Nanobody design against a phage protein

The target is a phage protein with this sequence: MAKLKRNIIQLVEDPKANEIKLQTYLTPHFISFEIVYEAMDLIDDIEDENSTMKPREIADRLMDMVVKIYDNQFAVKDLKERMHAPDGMNALREQVVFITQGQQTEETRNFIQNMK

The starting nanobody, numbered sequentially along the chain rather than by an antibody scheme, is: QVQLQESGGGLVQAGGSLRLSCAASGRTSSVVSMGWFRQAPGKEREFVAAISLILGRTKYVDSVKGRFTISRDNSKNTVYLEMNSLKPEDTAVYYCGALLEFGRISEGPENYDYWGQGTQVTVSS

Backbone model:
Amino acid sequence: MAKLKRNIIQLVEDPKANEIKLQTYLTPHFISFEIVYEAMDLIDDIEDENSTMKPREIADRLMDMVVKIYDNQFAVKDLKERMHAPDGMNALREQVVFITQGQQTEETRNFIQNMK
Amino acid sequence: QVQLQESGGGLVQAGGSLRLSCAASGRTSSVVSMGWFRQAPGKEREFVAAISLILGRTKYVDSVKGRFTISRDNSKNTVYLEMNSLKPEDTAVYYCGALLEFGRISEGPENYDYWGQGTQVTVSS
């Protein structure tokens, strides 16, 4: 079988539950290069010396990008409500680094390797 | 956690060249830019150069423009500083820093999240 690189993101299933359970989403089997262009354009906007983006706008734009990377398997509202806030910005950055550079965490590689 | 290890420092005569390396390990997928800073005895740590790891956008302090080149090898999680036409005033401990926050490339050392141990560069006349 073809072994295309995939990434994961984990969202809390029910943030108000006594016992926290995670739901895992995977990137689609195929991601078009158009998604990479969109991610690079976003980063170019963020890094522009004349940028007026505030941290909230950057986070919102990153969330929009992550929803596109995952082919709308969840919405921005899910990221805002079901991602643990102390980890959230790092998680969003890792998705953009994955799509532009192909890098995965060790945890992600292990998860993918252990799938049926 | 990101660990940074600098190498490539040494003693060189004025006009000479050195190439510094900074190898990143650990959770490197979180790093969005890396930079070089330097600290001479009795002085504050000052910005030298930085690079965006995704787009390759670079920034340099004016005093090194045209002489120093920062670059990245994505496959090795390594950033380089090629230093040419070295001057005695370039003498310092050179530190590599990692930045995890998206944004304009930072020249401020207080904004960097992880640091290496430093490598000594000494330029003799």

All structures and all changes in binding described here are computational predictions, and none has been checked by measurement.

The first mutant, S30R, is strongly disfavored by the calculation. In the starting design, S30 in CDR1 hydrogen bonds to N90 and E94 on a target helix. With arginine there, the complex cannot be modelled reliably. An acidic neighbor might seem to invite a positive charge, but the long side chain probably cannot fit where a small hydroxyl sits against the helix. The starting design remains the incumbent.

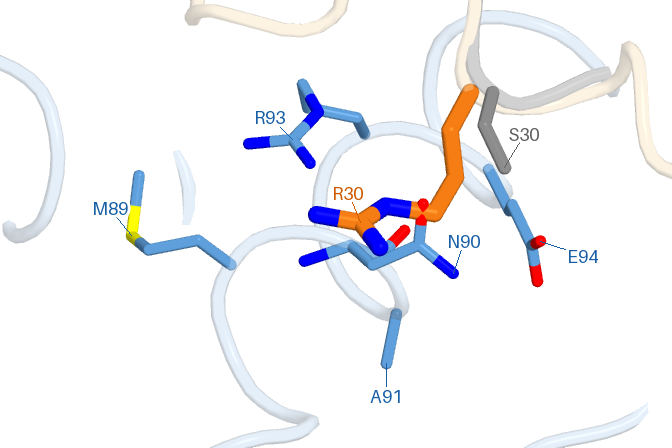
S30R laid onto the earlier design's pose near target N90, R93 and E94, with the old side chain gray, the new one orange and target residues blue. Dashes in these pictures mark polar contacts in a single prediction; only those that persist from model to model count as bonds in the text.

With S29R, one position earlier in CDR1, predicted affinity decreases sharply. The serine only grazes target E94, V97, Q103 and T105, and the mutant has no dependable binding pose. Losing such faint contacts hardly explains the result, so the arginine itself may be poorly accommodated. The replacement is dropped.

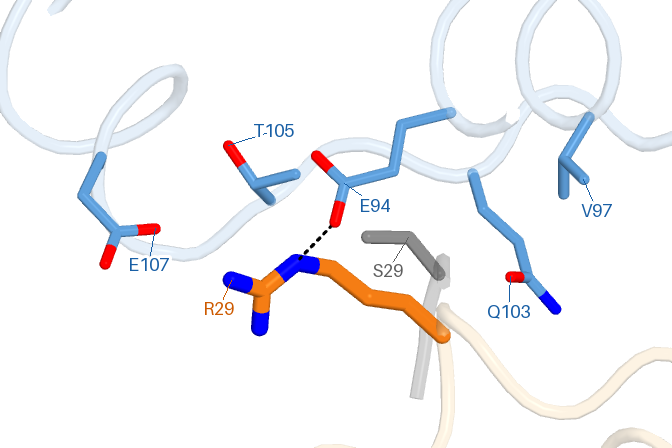
S29R with target E94, V97, Q103 and T105.

S30G+V31I+S52R+F102Y is expected to be a much weaker binder, and its placement on the target is uncertain. V31 had no steady contact, but the other positions all did. Glycine removes the hydroxyl that bonded to target N90 and E94, and arginine replaces the CDR2 serine that bonded to target E47. Tyrosine adds a polar group to F102 in CDR3, which lay against target I43, I46, L62, R93 and V96. No single replacement can be blamed, and none is kept.

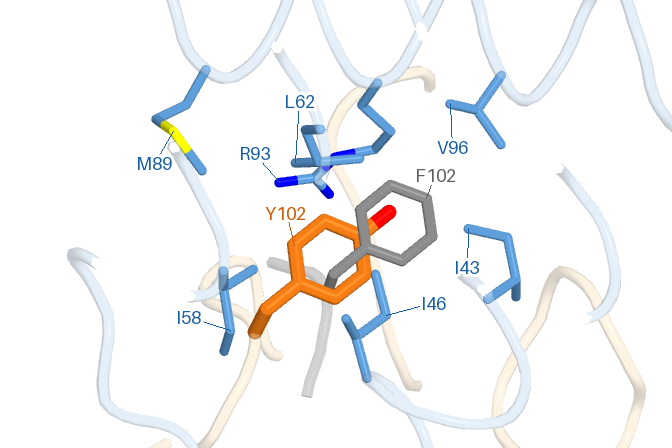
F102Y among target I43, I46, L62, R93 and V96.

The calculation also heavily disfavors S52Y+R57A+L100F+F102I, for which it finds no convincing pose. Alanine cannot make the salt bridges that R57 in CDR2 formed with target D44 and E47, and tyrosine is far bulkier than the serine that bonded to E47. In CDR3, L100 bonded to target R93 through its backbone, which phenylalanine could in principle still do, while isoleucine takes away the flat ring of F102. These effects cannot be separated, and the incumbent stands.

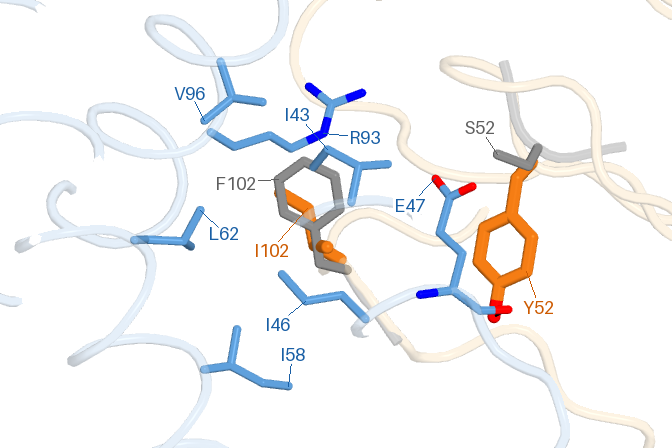
F102I and S52Y with target I43, I46, E47, L62, R93 and V96.

For I54D+E101Y+F102I+R104T, predicted affinity falls steeply, again without a reliable pose. Aspartate puts a charge where I54 in CDR2 rested on target I43, in a helix that is already acidic. In CDR3, the F102 ring is lost, as is the arginine that lay along target D48 and E49 and bonded to the E49 backbone. E101 had only brushed target R93. The damage may have several sources, and the whole set is discarded.

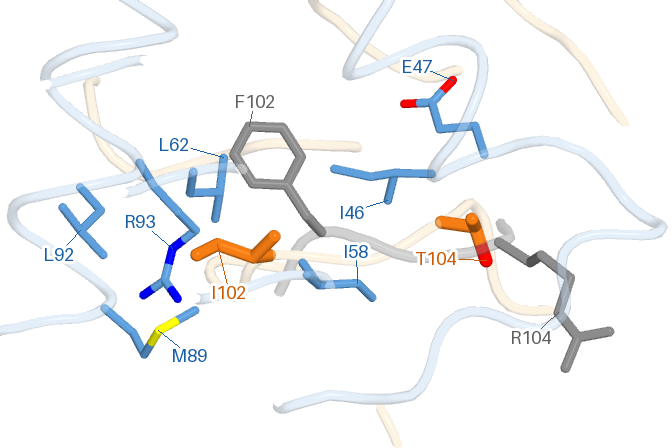
F102I and R104T laid onto the earlier design's pose, with target I46, E47, L62 and R93.

S52T is favored by the calculation. Threonine keeps the serine's hydrogen bond to target E47 and also packs against that residue, while the binder's I54 gains contact with target Q101. The likely benefit is that the added methyl group fills a little space without giving up the hydroxyl. This mutant becomes the incumbent.

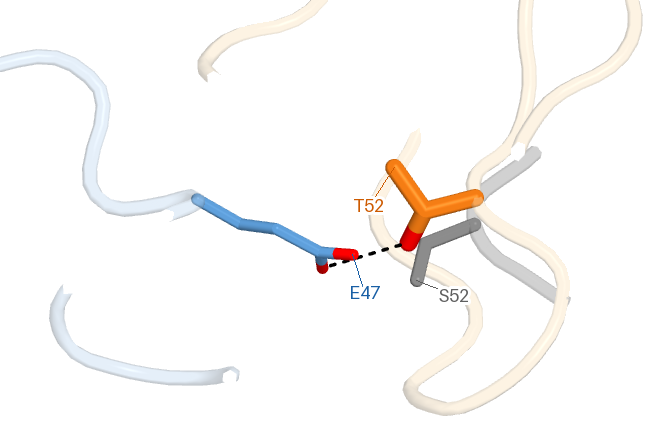
S52T beside target E47.

T52L is expected to bind far more weakly than the new incumbent, and no trustworthy complex emerges. Leucine is larger than threonine and cannot hydrogen bond to target E47 through its side chain. Together with the earlier mutants at this position, this suggests a need for a small hydroxyl-bearing residue. T52 stays.

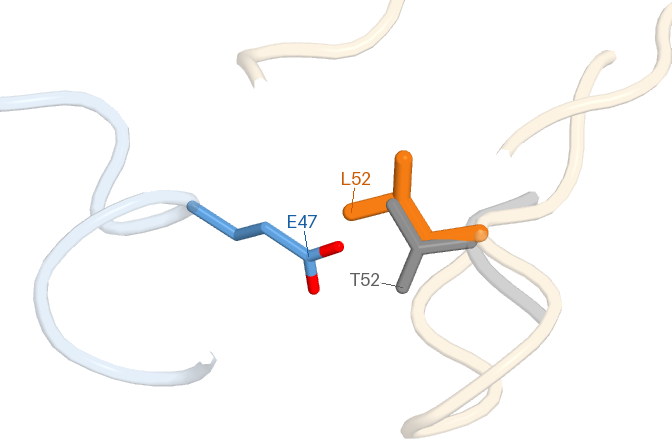
T52L beside target E47.

With R104P in CDR3, predicted affinity increases. The arginine lay against target D48, E49 and S51 and bonded to the E49 backbone, but formed no salt bridge with this acidic loop. Proline gives up the hydrogen bond and the S51 contact, and sits against E47, D48 and E49. Its compact ring may fit the end of the target helix better, and may also stiffen CDR3. P104 joins T52 in the incumbent.

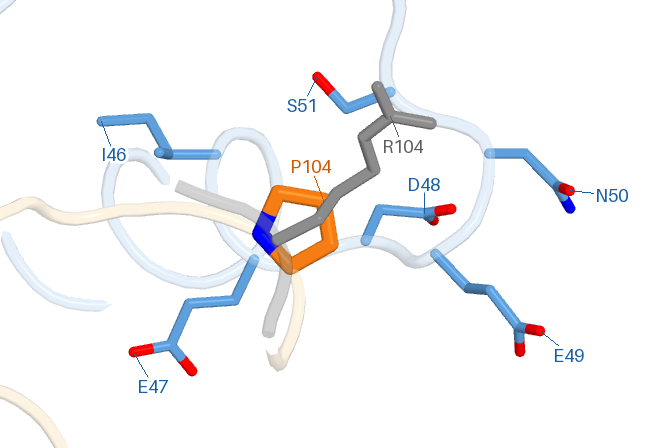
R104P with target residues I46 through S51.

L53R in CDR2 leaves predicted affinity essentially unchanged. Leucine had only a marginal contact with target Q101, whereas arginine lies against V97 and hydrogen bonds to Q103. Meanwhile the binder's I54 loses its contact with Q101, so the gain and loss may cancel. The incumbent keeps L53.

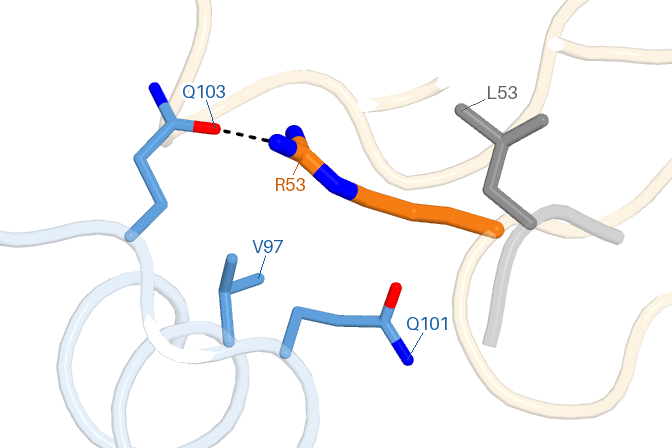
L53R with target V97, Q101 and Q103.

G103T in CDR3 is strongly disfavored by the calculation. Glycine made only light contact with target I46 and E47, and threonine just reaches E47. The losses appear elsewhere in the binder: T52 no longer bonds to target E47, R57 loses a hydrogen bond to the D44 backbone, and P104 comes away from D48. Glycine probably allows a close approach or a backbone shape that the surrounding contacts need, and it is retained.

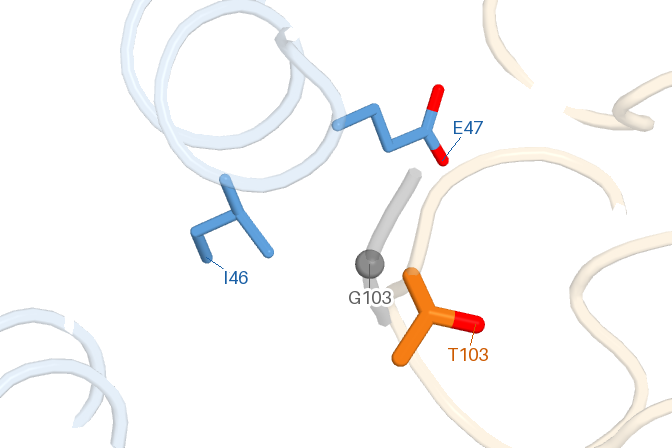
G103T next to target I46 and E47.

F102Y, this time alone, is expected to be a weaker binder. Tyrosine still lies against target I43, I46, L62 and R93 but loses V96. The binder's S30 also loses its bond to target E94, and P104 its contact with E47. The extra hydroxyl seems ill suited to this largely nonpolar pocket and may shift the binder slightly. The incumbent keeps phenylalanine.

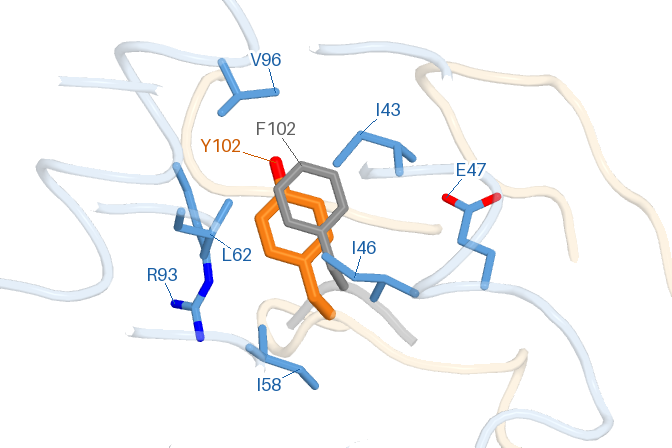
F102Y with target I43, I46, L62, R93 and V96.

The calculation is indifferent to L99R. Neither leucine nor arginine at this CDR3 position makes a steady contact with the target, which is consistent with so large a chemical change having little effect. It is not carried forward.

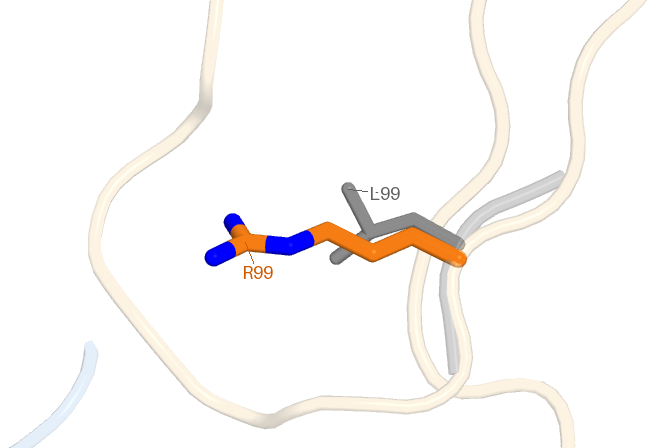
L99R, with no target residue close enough to be drawn.

S29L+L53R+L55I+E107T is expected to be a stronger binder. In the incumbent, S29 touches and hydrogen bonds to target E94. Leucine trades that bond for broader packing across E94 and the loop residues Q103, Q104 and T105. R53 lies against target V97 and Q101 and hydrogen bonds to Q101 and Q103, with its backbone also bonding to Q101. I55 keeps the leucine's contacts with target M40, I43 and D44 and adds E47. The binder's position 107 has no steady contact before or after.

Other binder residues adjust in this mutant. R27 exchanges a salt bridge with the target's own E107 for one with D87 and comes to rest on N90, V32 meets target R93, and I54 leaves Q101. Wider coverage of the target around Q101 to T105 plausibly helps, but no replacement can take the credit, and L53R alone made no clear difference. All four enter the incumbent.

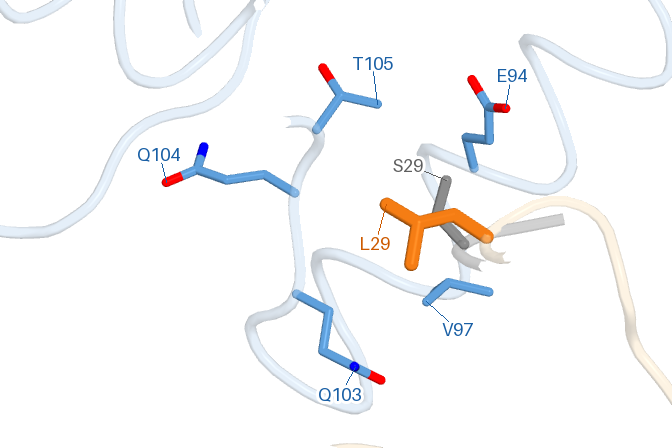
S29L with target E94, V97, Q103, Q104 and T105.

P104R restores the original residue, and predicted affinity decreases greatly. The proline's packing against target E47, D48 and E49 is given up, and the complex is no longer modelled with confidence. The direction agrees with the earlier preference for proline, but the contacts do not explain the size of the drop, since arginine was tolerated in the starting design. P104 stays.

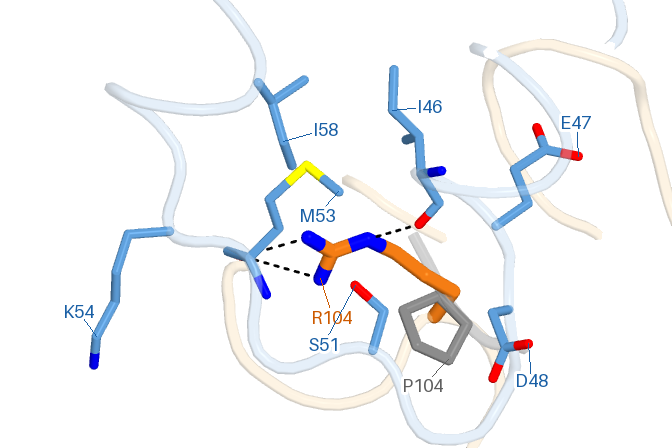
P104R with target I46, E47, D48 and S51.

L29R+L100E+F102E+G103V is heavily disfavored by the calculation and yields no reliable pose. Arginine replaces the leucine spread over target E94 and Q103 to T105. Glutamate replaces both L100, whose backbone bonded to target R93, and F102, which lay against I43, L62, R93 and V96. Valine adds bulk where glycine skimmed target I46 and E47. Burying a charge in the phenylalanine's pocket is probably costly despite the nearby R93, though the replacements cannot be judged separately. None is kept.

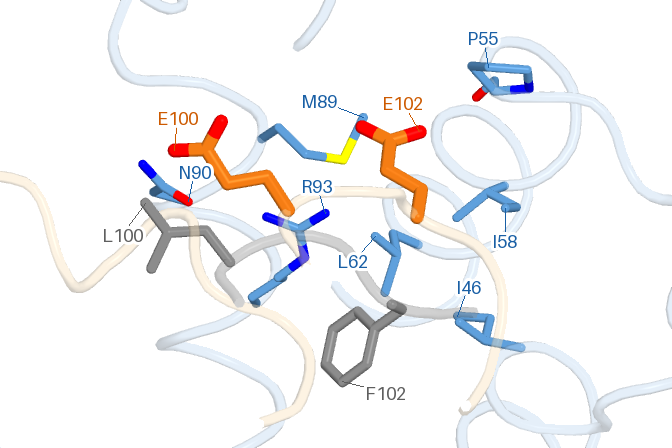
F102E and L100E with target I46, L62, N90 and R93.

The best design overall carries S29L+S52T+L53R+L55I+R104P+E107T. It is expected to bind much more strongly than the starting nanobody, and its interface is modelled with confidence. Its sequence is: QVQLQESGGGLVQAGGSLRLSCAASGRTLSVVSMGWFRQAPGKEREFVAAITRIIGRTKYVDSVKGRFTISRDNSKNTVYLEMNSLKPEDTAVYYCGALLEFGPISTGPENYDYWGQGTQVTVSS

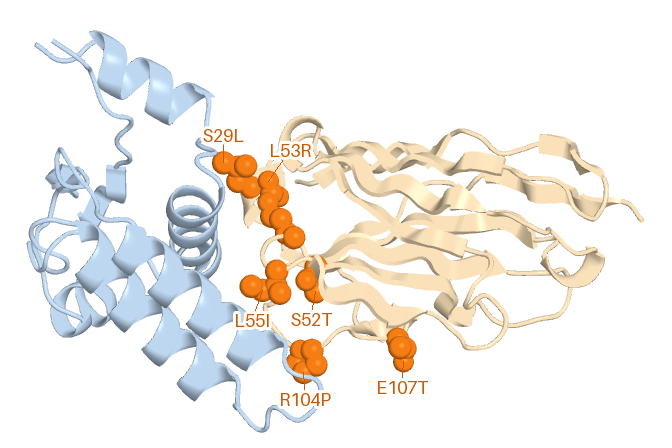
The whole final complex, with the target pale blue, the binder pale orange and side chains that differ from the start as orange spheres.

The predictions favor a binder that places phenylalanine at 102 against target I43, L62, R93 and V96, followed by glycine at 103 and proline at 104 beside target E47 to E49. Along the target helix from M40 to E47, they favor threonine at 52 to bond to E47. The best design also keeps R57 paired with target D44 and E47, and nonpolar side chains at 54 and 55 over I43, although these were never changed singly.

On the other side of the interface, the favored design uses a small serine at 30 to bond to target E94, R27 to pair with D87 and E94, and E101 and the L100 backbone to hold target R93. Leucine at 29 and arginine at 53, favored only as part of a combination, join framework N74 in covering the target from Q101 to T105. The predictions argue against arginine at 29, 30 or 104, leucine or probably any bulky residue at 52, a polar group at 102 and added bulk at 103. Although the target surface is acidic, close fit appears to matter more than extra positive charge.